# Nanobody design against FAD assembly factor SdhE

Target, SdhE from Ectothiorhodospiraceae: MDTAAVRKRLRWRCRRGTKELDLLLERFLEDRFAQLDSHDQAAFERLLGLEDHFLQDWLIAGQSPTDGELHRIVELIRTTEFSPPR

Starting nanobody (VHH): DVQLVESGGGVVQPGGSLRLSCVASGYPIEDLVSGWYRQAPGKEREKVAHIGLSGRTYYADSAKGRFTISRDESKNTVYLQMNSLRPEDTAAYYCRALVIFRFRHYWGQGTLVTVSS

Structure prediction before any mutation:
């Protein structure tokens, strides 16, 4: 798989036009995406294809998707626990 | 460290209006994603509205058309204007703030809204 081309496309898709979503998604792409398995990487790409209203509700407002794959990727993005203070 | 203090709750008749205020300290309100949540007895806490960093607003279906979230940067305050209140709006209302850079959430202590005849 052409990972560089995928990351370039995903970086463009992370630009949602709101500062809170842009910061959260771009940070996740830069810091965590390459370390995900292929299943979670696909879920992230799927998430970026959805409307901003859903991303605001799930990533910013603390609501959860009903779809299990989306739920998992949303939790990974929302958590600051990938390096918990202890 | 962000502190949030809500005010403006009270008892009001159906069809009435209230304005809730949430004063933030320790962080500029324009750098927080702020929102209002509510919890009625025996129910889960639910989002009412939130306002993004740029000032764009988002509403739960139950709030659309009746409630307006706004903020005043000079007073470091976020507001919830509630109009056409109904008995089902009776709940404890909580202010929430999110610091995006650290992805840290802060909650106020809540203010009670009772809508009854």
């Amino acid at each position: 798989m052409d990972t560089a081309a995928v990351r370039k496309r995903l970086r463009w898709r992370c630009r949602r036009g709101t500062k809170e979503l842009d910061l959260l998604l771009e940070r996740f792409l830069e810091d965590r995406f390459a370390q995900l398995d292929s299943h979670d990487q696909a879920a992230f790409e799927r998430l970026l294809g959805l409307e901003d209203h859903f991303l605001q509700d799930w990533l910013i407002a603390g609501q959860s998707p009903t779809d299990g794959e989306l739920h998992r990727i949303v939790e990974l993005i929302r958590t600051t626990e990938f390096s918990p203070p202890r | 460290d962000v502190q949030l203090v809500e005010s403006g709750g009270g008892v009001v008749q159906p069809g009435g209006s209230l304005r809730l205020s949430c004063v933030a300290s320790g962080y500029p309100i324009e750098d927080l994603v702020s929102g209002w949540y509510r919890q009625a007895p025996g129910k889960e806490r639910e989002k009412v509205a939130h306002i993004g960093l740029s000032g764009r607003t988002y509403y739960a279906d139950s709030a659309k058309g009746r409630f307006t979230i706004s903020r005043d940067e000079s007073k470091n305050t976020v507001y919830l204007q509630m109009n056409s209140l109904r008995p089902e709006d009776t709940a404890a209302y909580y202010c929430r703030a999110l610091v995006i850079f650290r992805f840290r959430h802060y909650w106020g202590q809540g203010t009670l809204v009772t809508v009854s005849s």

The site was mostly helical, taking in target residues Thr18 to Arg27, Gln56 to Gln63, and a stretch around Arg78. Numbering is sequential along each chain and follows no antibody scheme.

In the starting design, binder Val33, Leu53 and Ile100 surrounded target Glu20, while binder His50 and Tyr58 hydrogen-bonded to target Gln56. Binder Lys47 formed a salt bridge with target Asp57, and binder Tyr37 and Arg96 hydrogen-bonded to the target backbone at Ala61 and Ile60, respectively. Binder Phe103 lay against target Leu24 and Arg78.

All structures and outcomes here came from prediction, and no affinity was measured. Each variant added binder mutations to the best design so far and was compared with it.

## CDR2 and CDR3 along the target's Glu20 helix

Gly52→Tyr, in CDR2, scored far below the starting design. The glycine had only grazed target Glu20, and with tyrosine the complex could not be modelled with confidence. A large, rigid ring may not have fitted so close to the target.

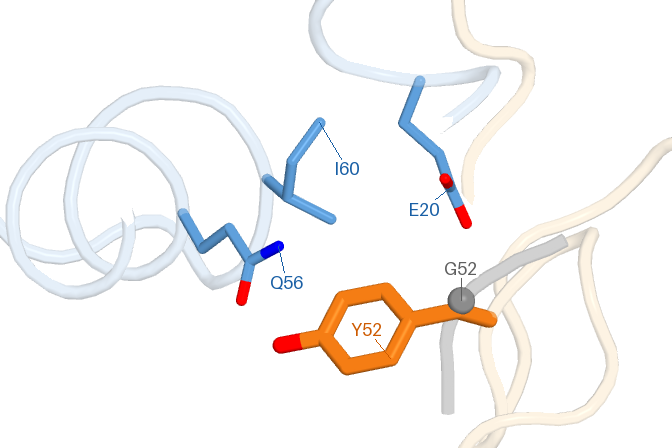
Gly52→Tyr near target Glu20, Gln56 and Ile60, with the old residue in gray, the new in orange and the target's in blue. These views use one predicted model apiece and draw its polar contacts as dashes; the text counts only contacts that most of the models share.

With Tyr58→Met + Phe101→Arg, predicted affinity was lower. Tyr58 in CDR2 had packed against and hydrogen-bonded to target Gln56, whereas Phe101 in CDR3 had scarcely reached target Arg27. No reliable pose emerged. Losing the tyrosine or placing one arginine near another could each have been responsible.

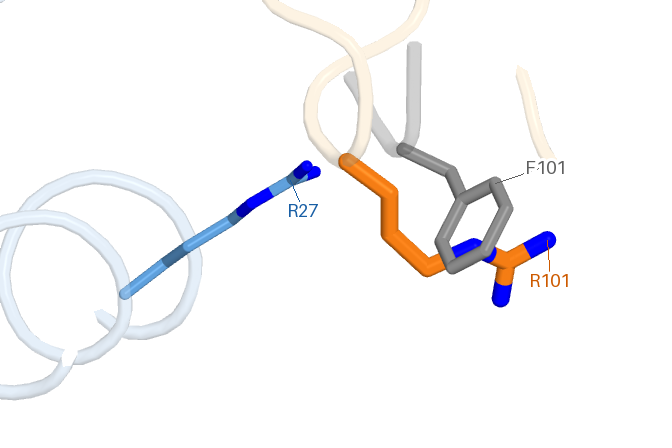
Phe101→Arg beside target Arg27.

Gly52→Leu + Phe101→Glu + Arg102→Leu scored above the starting design and became the best design so far. Leu52 packed against target Thr18, Glu20 and Gln56, apparently filling space that glycine had left empty and tyrosine could not use. Glu101 made a backbone hydrogen bond to target Arg27, whose positive charge may also have suited an acidic neighbour. Binder position 102 had no lasting contact before or after.

Elsewhere, binder Lys47 gained packing on target Gln63, although binder Tyr58 lost its hydrogen bond and Val33 and Leu53 lost some packing. The three mutations were carried forward together, and none could be credited alone.

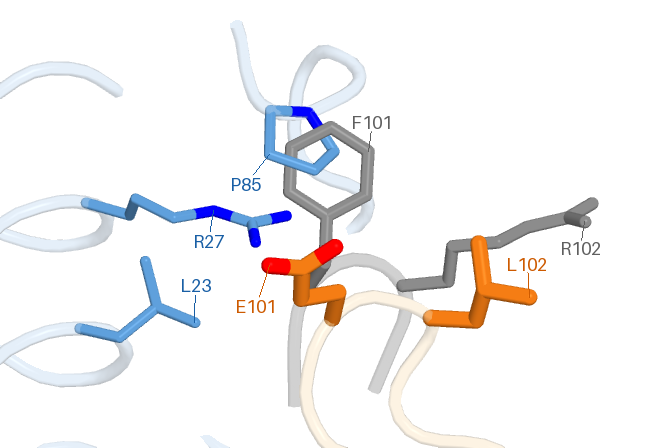
Phe101→Glu + Arg102→Leu with target Leu23, Arg27 and Pro85.

Leu98→Phe, in CDR3, was predicted to bind more weakly. Both side chains merely brushed target Ile60, so the larger ring added no packing of its own. Binder Tyr37 gained packing on target Ala61, but the bond from binder Glu101 to target Arg27 disappeared, suggesting that the extra bulk disturbed the loop.

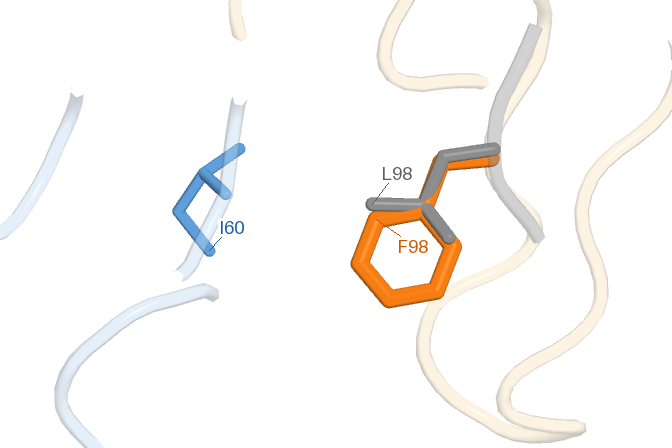
Leu98→Phe next to target Ile60.

His105→Gln, further along CDR3, gave higher predicted affinity and was kept. Neither residue touched the target consistently, and the only gain was packing of binder Tyr37 on target Ala61. That contact had also appeared in the previous, weaker variant, so the contacts did not explain the improvement.

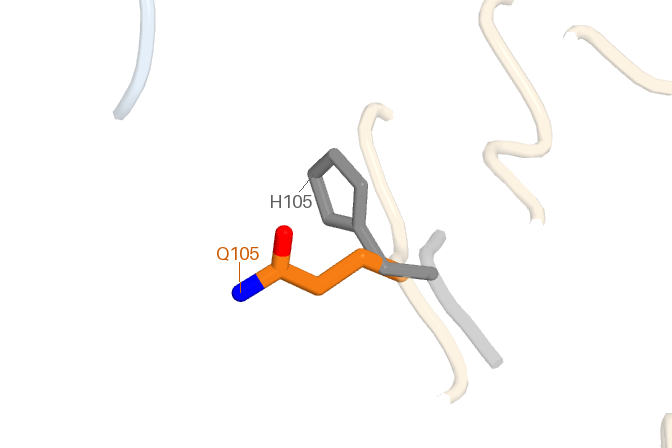
His105→Gln, with no target residue near enough to draw.

## CDR2 and its neighbours at target Glu20, Gln56 and Ile60

Leu53→Trp scored below the best design so far. Like leucine, tryptophan lay against target Lys19 and Glu20 and kept the backbone hydrogen bond to Glu20. The bigger side chain found no new partner, and the contacts showed no clear cause for the drop.

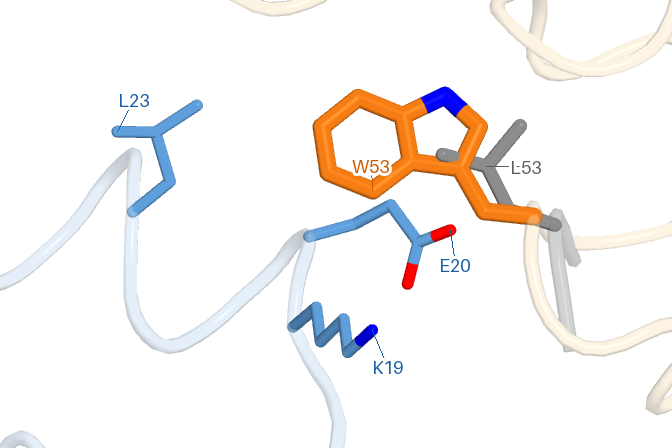
Leu53→Trp with target Lys19, Glu20 and Leu23.

Predicted affinity was far lower for Val33→Ile + Leu53→Ala. In CDR1, Ile33 kept valine's contact with target Glu20 and also reached target Ile60. Ala53, however, gave up leucine's packing and the backbone hydrogen bond, and binder Tyr37, Lys47 and His50 lost packing around target Ala61 and Gln63. The shortened side chain at 53 seemed the likelier cause, though it was not tested alone.

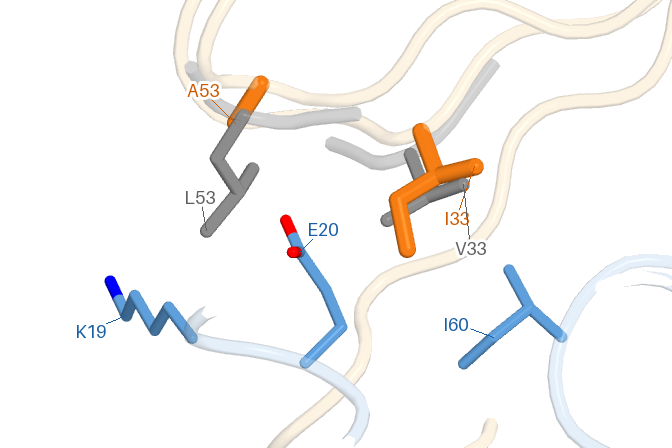
Val33→Ile + Leu53→Ala among target Lys19, Glu20 and Ile60.

Tyr58→Gln was predicted to bind much more weakly. Glutamine made a hydrogen bond to target Gln56 in place of the ring's packing. Binder Glu101 picked up target Leu23, but framework residues Tyr37 and Lys47 lost their packing on target Ala61, and Lys47 also left target Gln63. The broad aromatic ring may have helped seat this face of the nanobody in a way that a flexible amide could not.

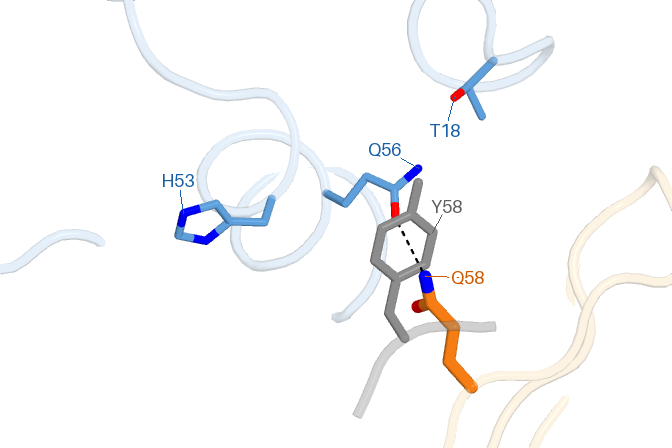
Tyr58→Gln with target Thr18, His53 and Gln56.

The CDR3 variant Arg96→Leu + Leu98→Asn + Phe103→Trp scored far below the best design so far, and its placement on the target was uncertain. Leucine's side chain could not replace the hydrogen bond from Arg96 to the backbone of target Ile60. The variant also put a polar group near that isoleucine and enlarged the ring that had rested on target Leu24. Any of these changes could have contributed.

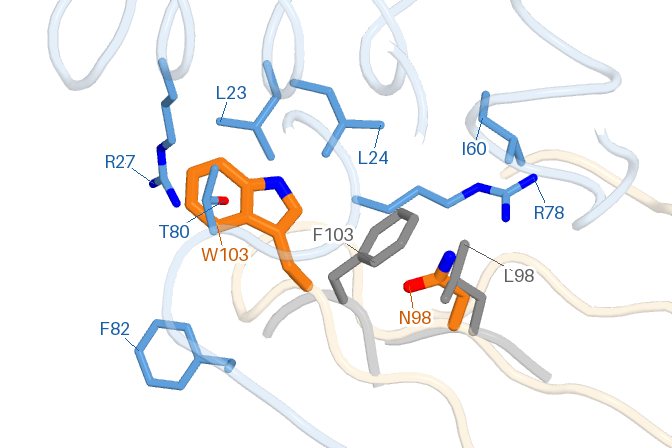
Phe103→Trp + Leu98→Asn with target residues including Leu24, Ile60, Arg78 and Phe82.

His50→Leu + Leu52→Ser + Leu53→Tyr had much lower predicted affinity. Leu50 stayed against target Ala61 but lost histidine's hydrogen bond and packing with target Gln56. The small Ser52 only skimmed target Glu20, and Tyr53 packed on target Lys19 and Glu20 without the backbone bond. The pose shifted, bringing binder Gln105 to target Phe82 and Ser83, but this apparently did not repay the losses in CDR2.

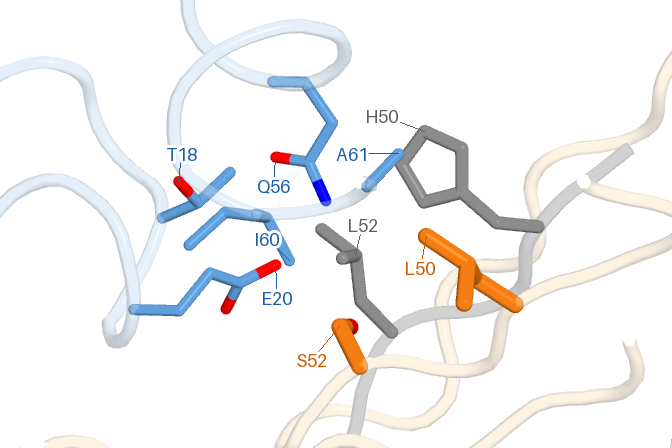
His50→Leu + Leu52→Ser with target Thr18, Glu20, Gln56, Ile60 and Ala61.

Leu53→Met + Leu98→Gly + Phe103→Leu was predicted to bind far more weakly. The original residues had met target Lys19 and Glu20, Ile60 (lightly) and Leu24, respectively, but no dependable model showed what their replacements did. Glycine may have loosened CDR3, although its effect could not be separated from the other two.

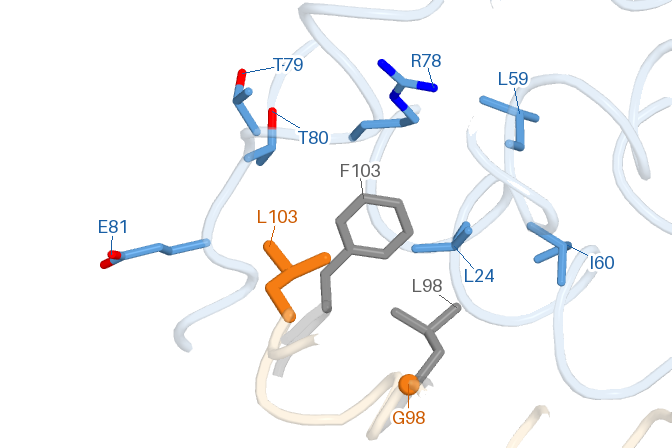
Phe103→Leu + Leu98→Gly laid onto the earlier design's pose, near target Leu24, Leu59, Ile60 and Arg78.

Tyr58→Thr scored far below the best design so far. With the ring that had covered target Gln56 gone, the nanobody had no convincing pose. Threonine is short and branched, and together with the glutamine result this suggested that a polar group could not substitute for tyrosine's packing surface.

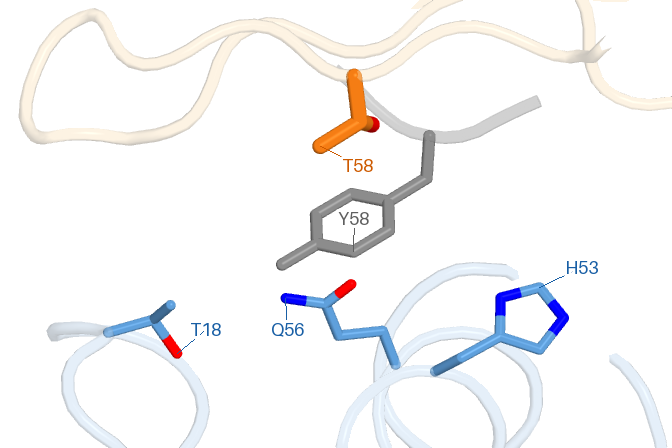
Tyr58→Thr near target Thr18, His53 and Gln56.

## CDR3 near target Leu24 and Ile60, with CDR2 alongside

For Tyr58→Arg + Phe103→Thr, predicted affinity was far lower. Arg58 left target Gln56 for a salt bridge with target Asp57, plus packing and a backbone hydrogen bond at target His53. Thr103 left target Leu24 for target Arg78 and Thr80, bonding to the latter's backbone. Meanwhile, binder His50 lost its hold on target Gln56, and binder Lys47 lost target Gln63. The new polar contacts seemed to be worth less than those they displaced.

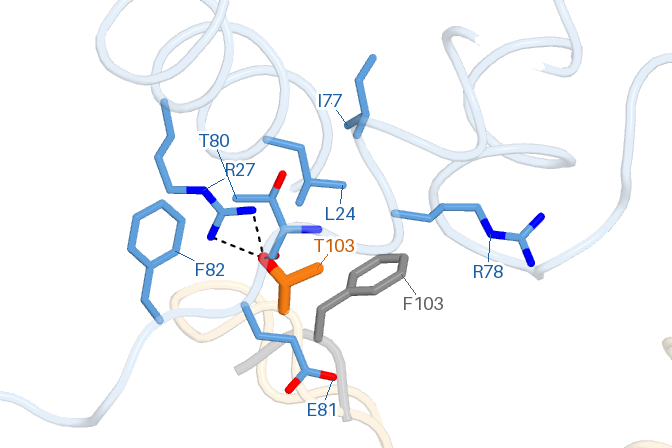
Phe103→Thr with target residues including Leu24, Arg78, Thr80 and Phe82.

Val99→Asp + Phe103→Leu was predicted to bind more tightly, and both mutations were carried forward. Leu103 kept the contact with target Leu24 and added target Phe82, while binder Glu101 gained packing on target Leu23. Position 99 made no persistent contact as either residue. Leucine may have fitted this hydrophobic patch better than a flat ring, but an indirect effect of Asp99 remained possible. The earlier loss with Leu103 may therefore have come from the mutations that accompanied it.

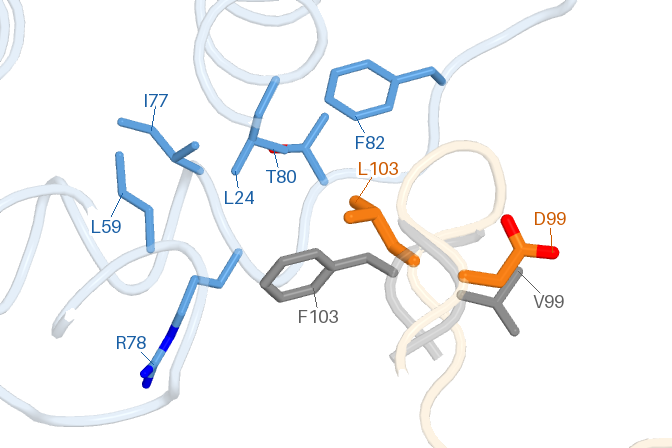
Phe103→Leu + Val99→Asp with target residues including Leu24, Leu59, Ile77 and Phe82.

Leu53→Trp + Ser54→Asp + Leu103→Phe scored far below this new design. Trp53 added packing on target Lys19, and binder Arg56 gained contacts at target Gly17 and Thr18. Asp54 lost serine's faint contact with target Glu20, perhaps through charge repulsion, and Phe103 traded target Phe82 for Arg78. Tryptophan at 53 had already been unfavorable alone, so several costs may have added up.

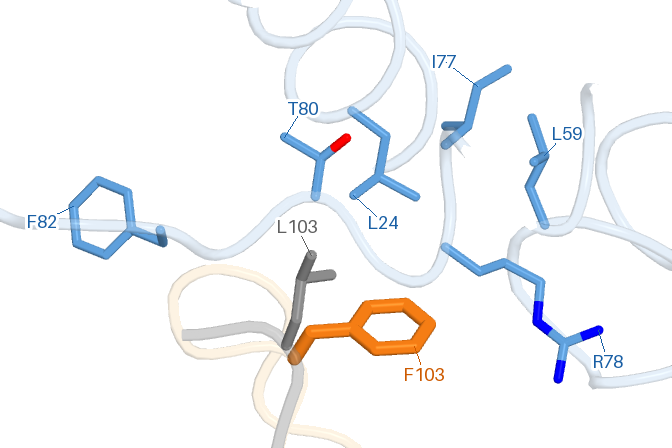
Leu103→Phe near target Leu24, Arg78, Thr80 and Phe82.

Arg96→Gly gave much lower predicted affinity. It removed the side chain that hydrogen-bonded to the backbone of target Ile60, and the complex was no longer modelled reliably. This single mutation pointed to Arg96 as an anchor, though glycine may also have made the base of CDR3 too flexible.

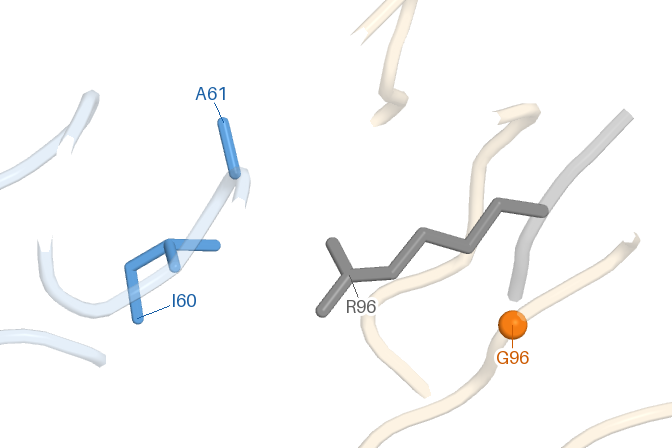
Arg96→Gly beside target Ile60 and Ala61.

Leu53→Phe + Ser54→Gly + Tyr58→Arg was predicted to bind far more weakly. Phe53 kept leucine's contacts with target Glu20 and added target Lys19, while Gly54, like serine, hardly touched Glu20. Arg58 packed on target Gln56 and paired with target Asp57, and binder Leu52 and Leu98 gained packing on target Ile60. As in the other Arg58 variant, however, binder His50 lost target Gln56 and binder Lys47 lost target Gln63, suggesting that arginine here unsettled its neighbours.

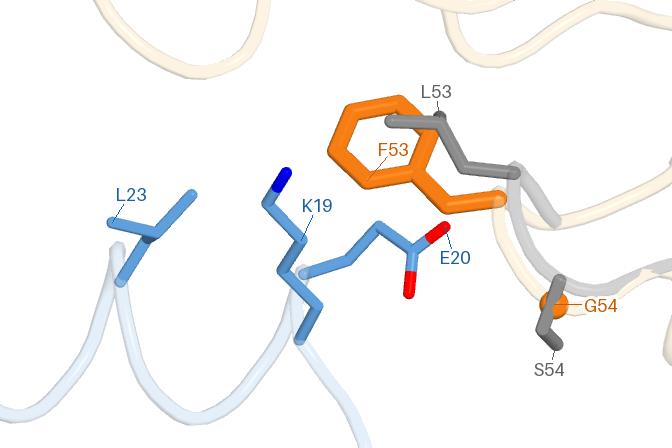
Leu53→Phe + Ser54→Gly with target Lys19, Glu20 and Leu23.

## The whole interface

The best design overall came from the Val99→Asp + Phe103→Leu variant. It carried Gly52→Leu + Val99→Asp + Phe101→Glu + Arg102→Leu + Phe103→Leu + His105→Gln, scored far above the starting design, and had a confidently predicted interface.

Final sequence: DVQLVESGGGVVQPGGSLRLSCVASGYPIEDLVSGWYRQAPGKEREKVAHILLSGRTYYADSAKGRFTISRDESKNTVYLQMNSLRPEDTAAYYCRALDIELLRQYWGQGTLVTVSS

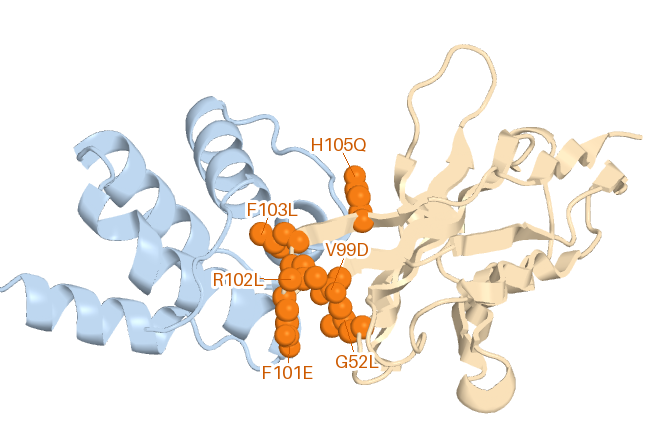
The final complex, with the target in pale blue, the binder in pale orange and the side chains that differ from the start as orange spheres.

The predictions favored medium-sized aliphatic side chains around target Glu20, supplied by binder Val33, Leu52, Leu53 and Ile100. The best design also placed Leu103 against target Leu24 and Phe82, and Glu101 by target Leu23 and Arg27. Leu52, Glu101 and Leu103 each arrived with other mutations, so their individual value was inferred. Binder Asp99, Leu102 and Gln105 were kept without any steady target contact.

Along target Gln56 to Gln63, the predictions favored keeping the binder's aromatic Tyr58 and its hydrogen-bonding Arg96, both supported by single mutations. The best design also retained hydrogen bonds from binder His50 and Tyr37, and the salt bridge from binder Lys47 to target Asp57.

The predictions went against large rings at binder positions 52, 53 and 98, against variants that cut 52 or 53 down to a small residue, and against every replacement tried at 58 and 96. They did not favor new hydrogen bonds or salt bridges that came at the expense of packing around target Gln56.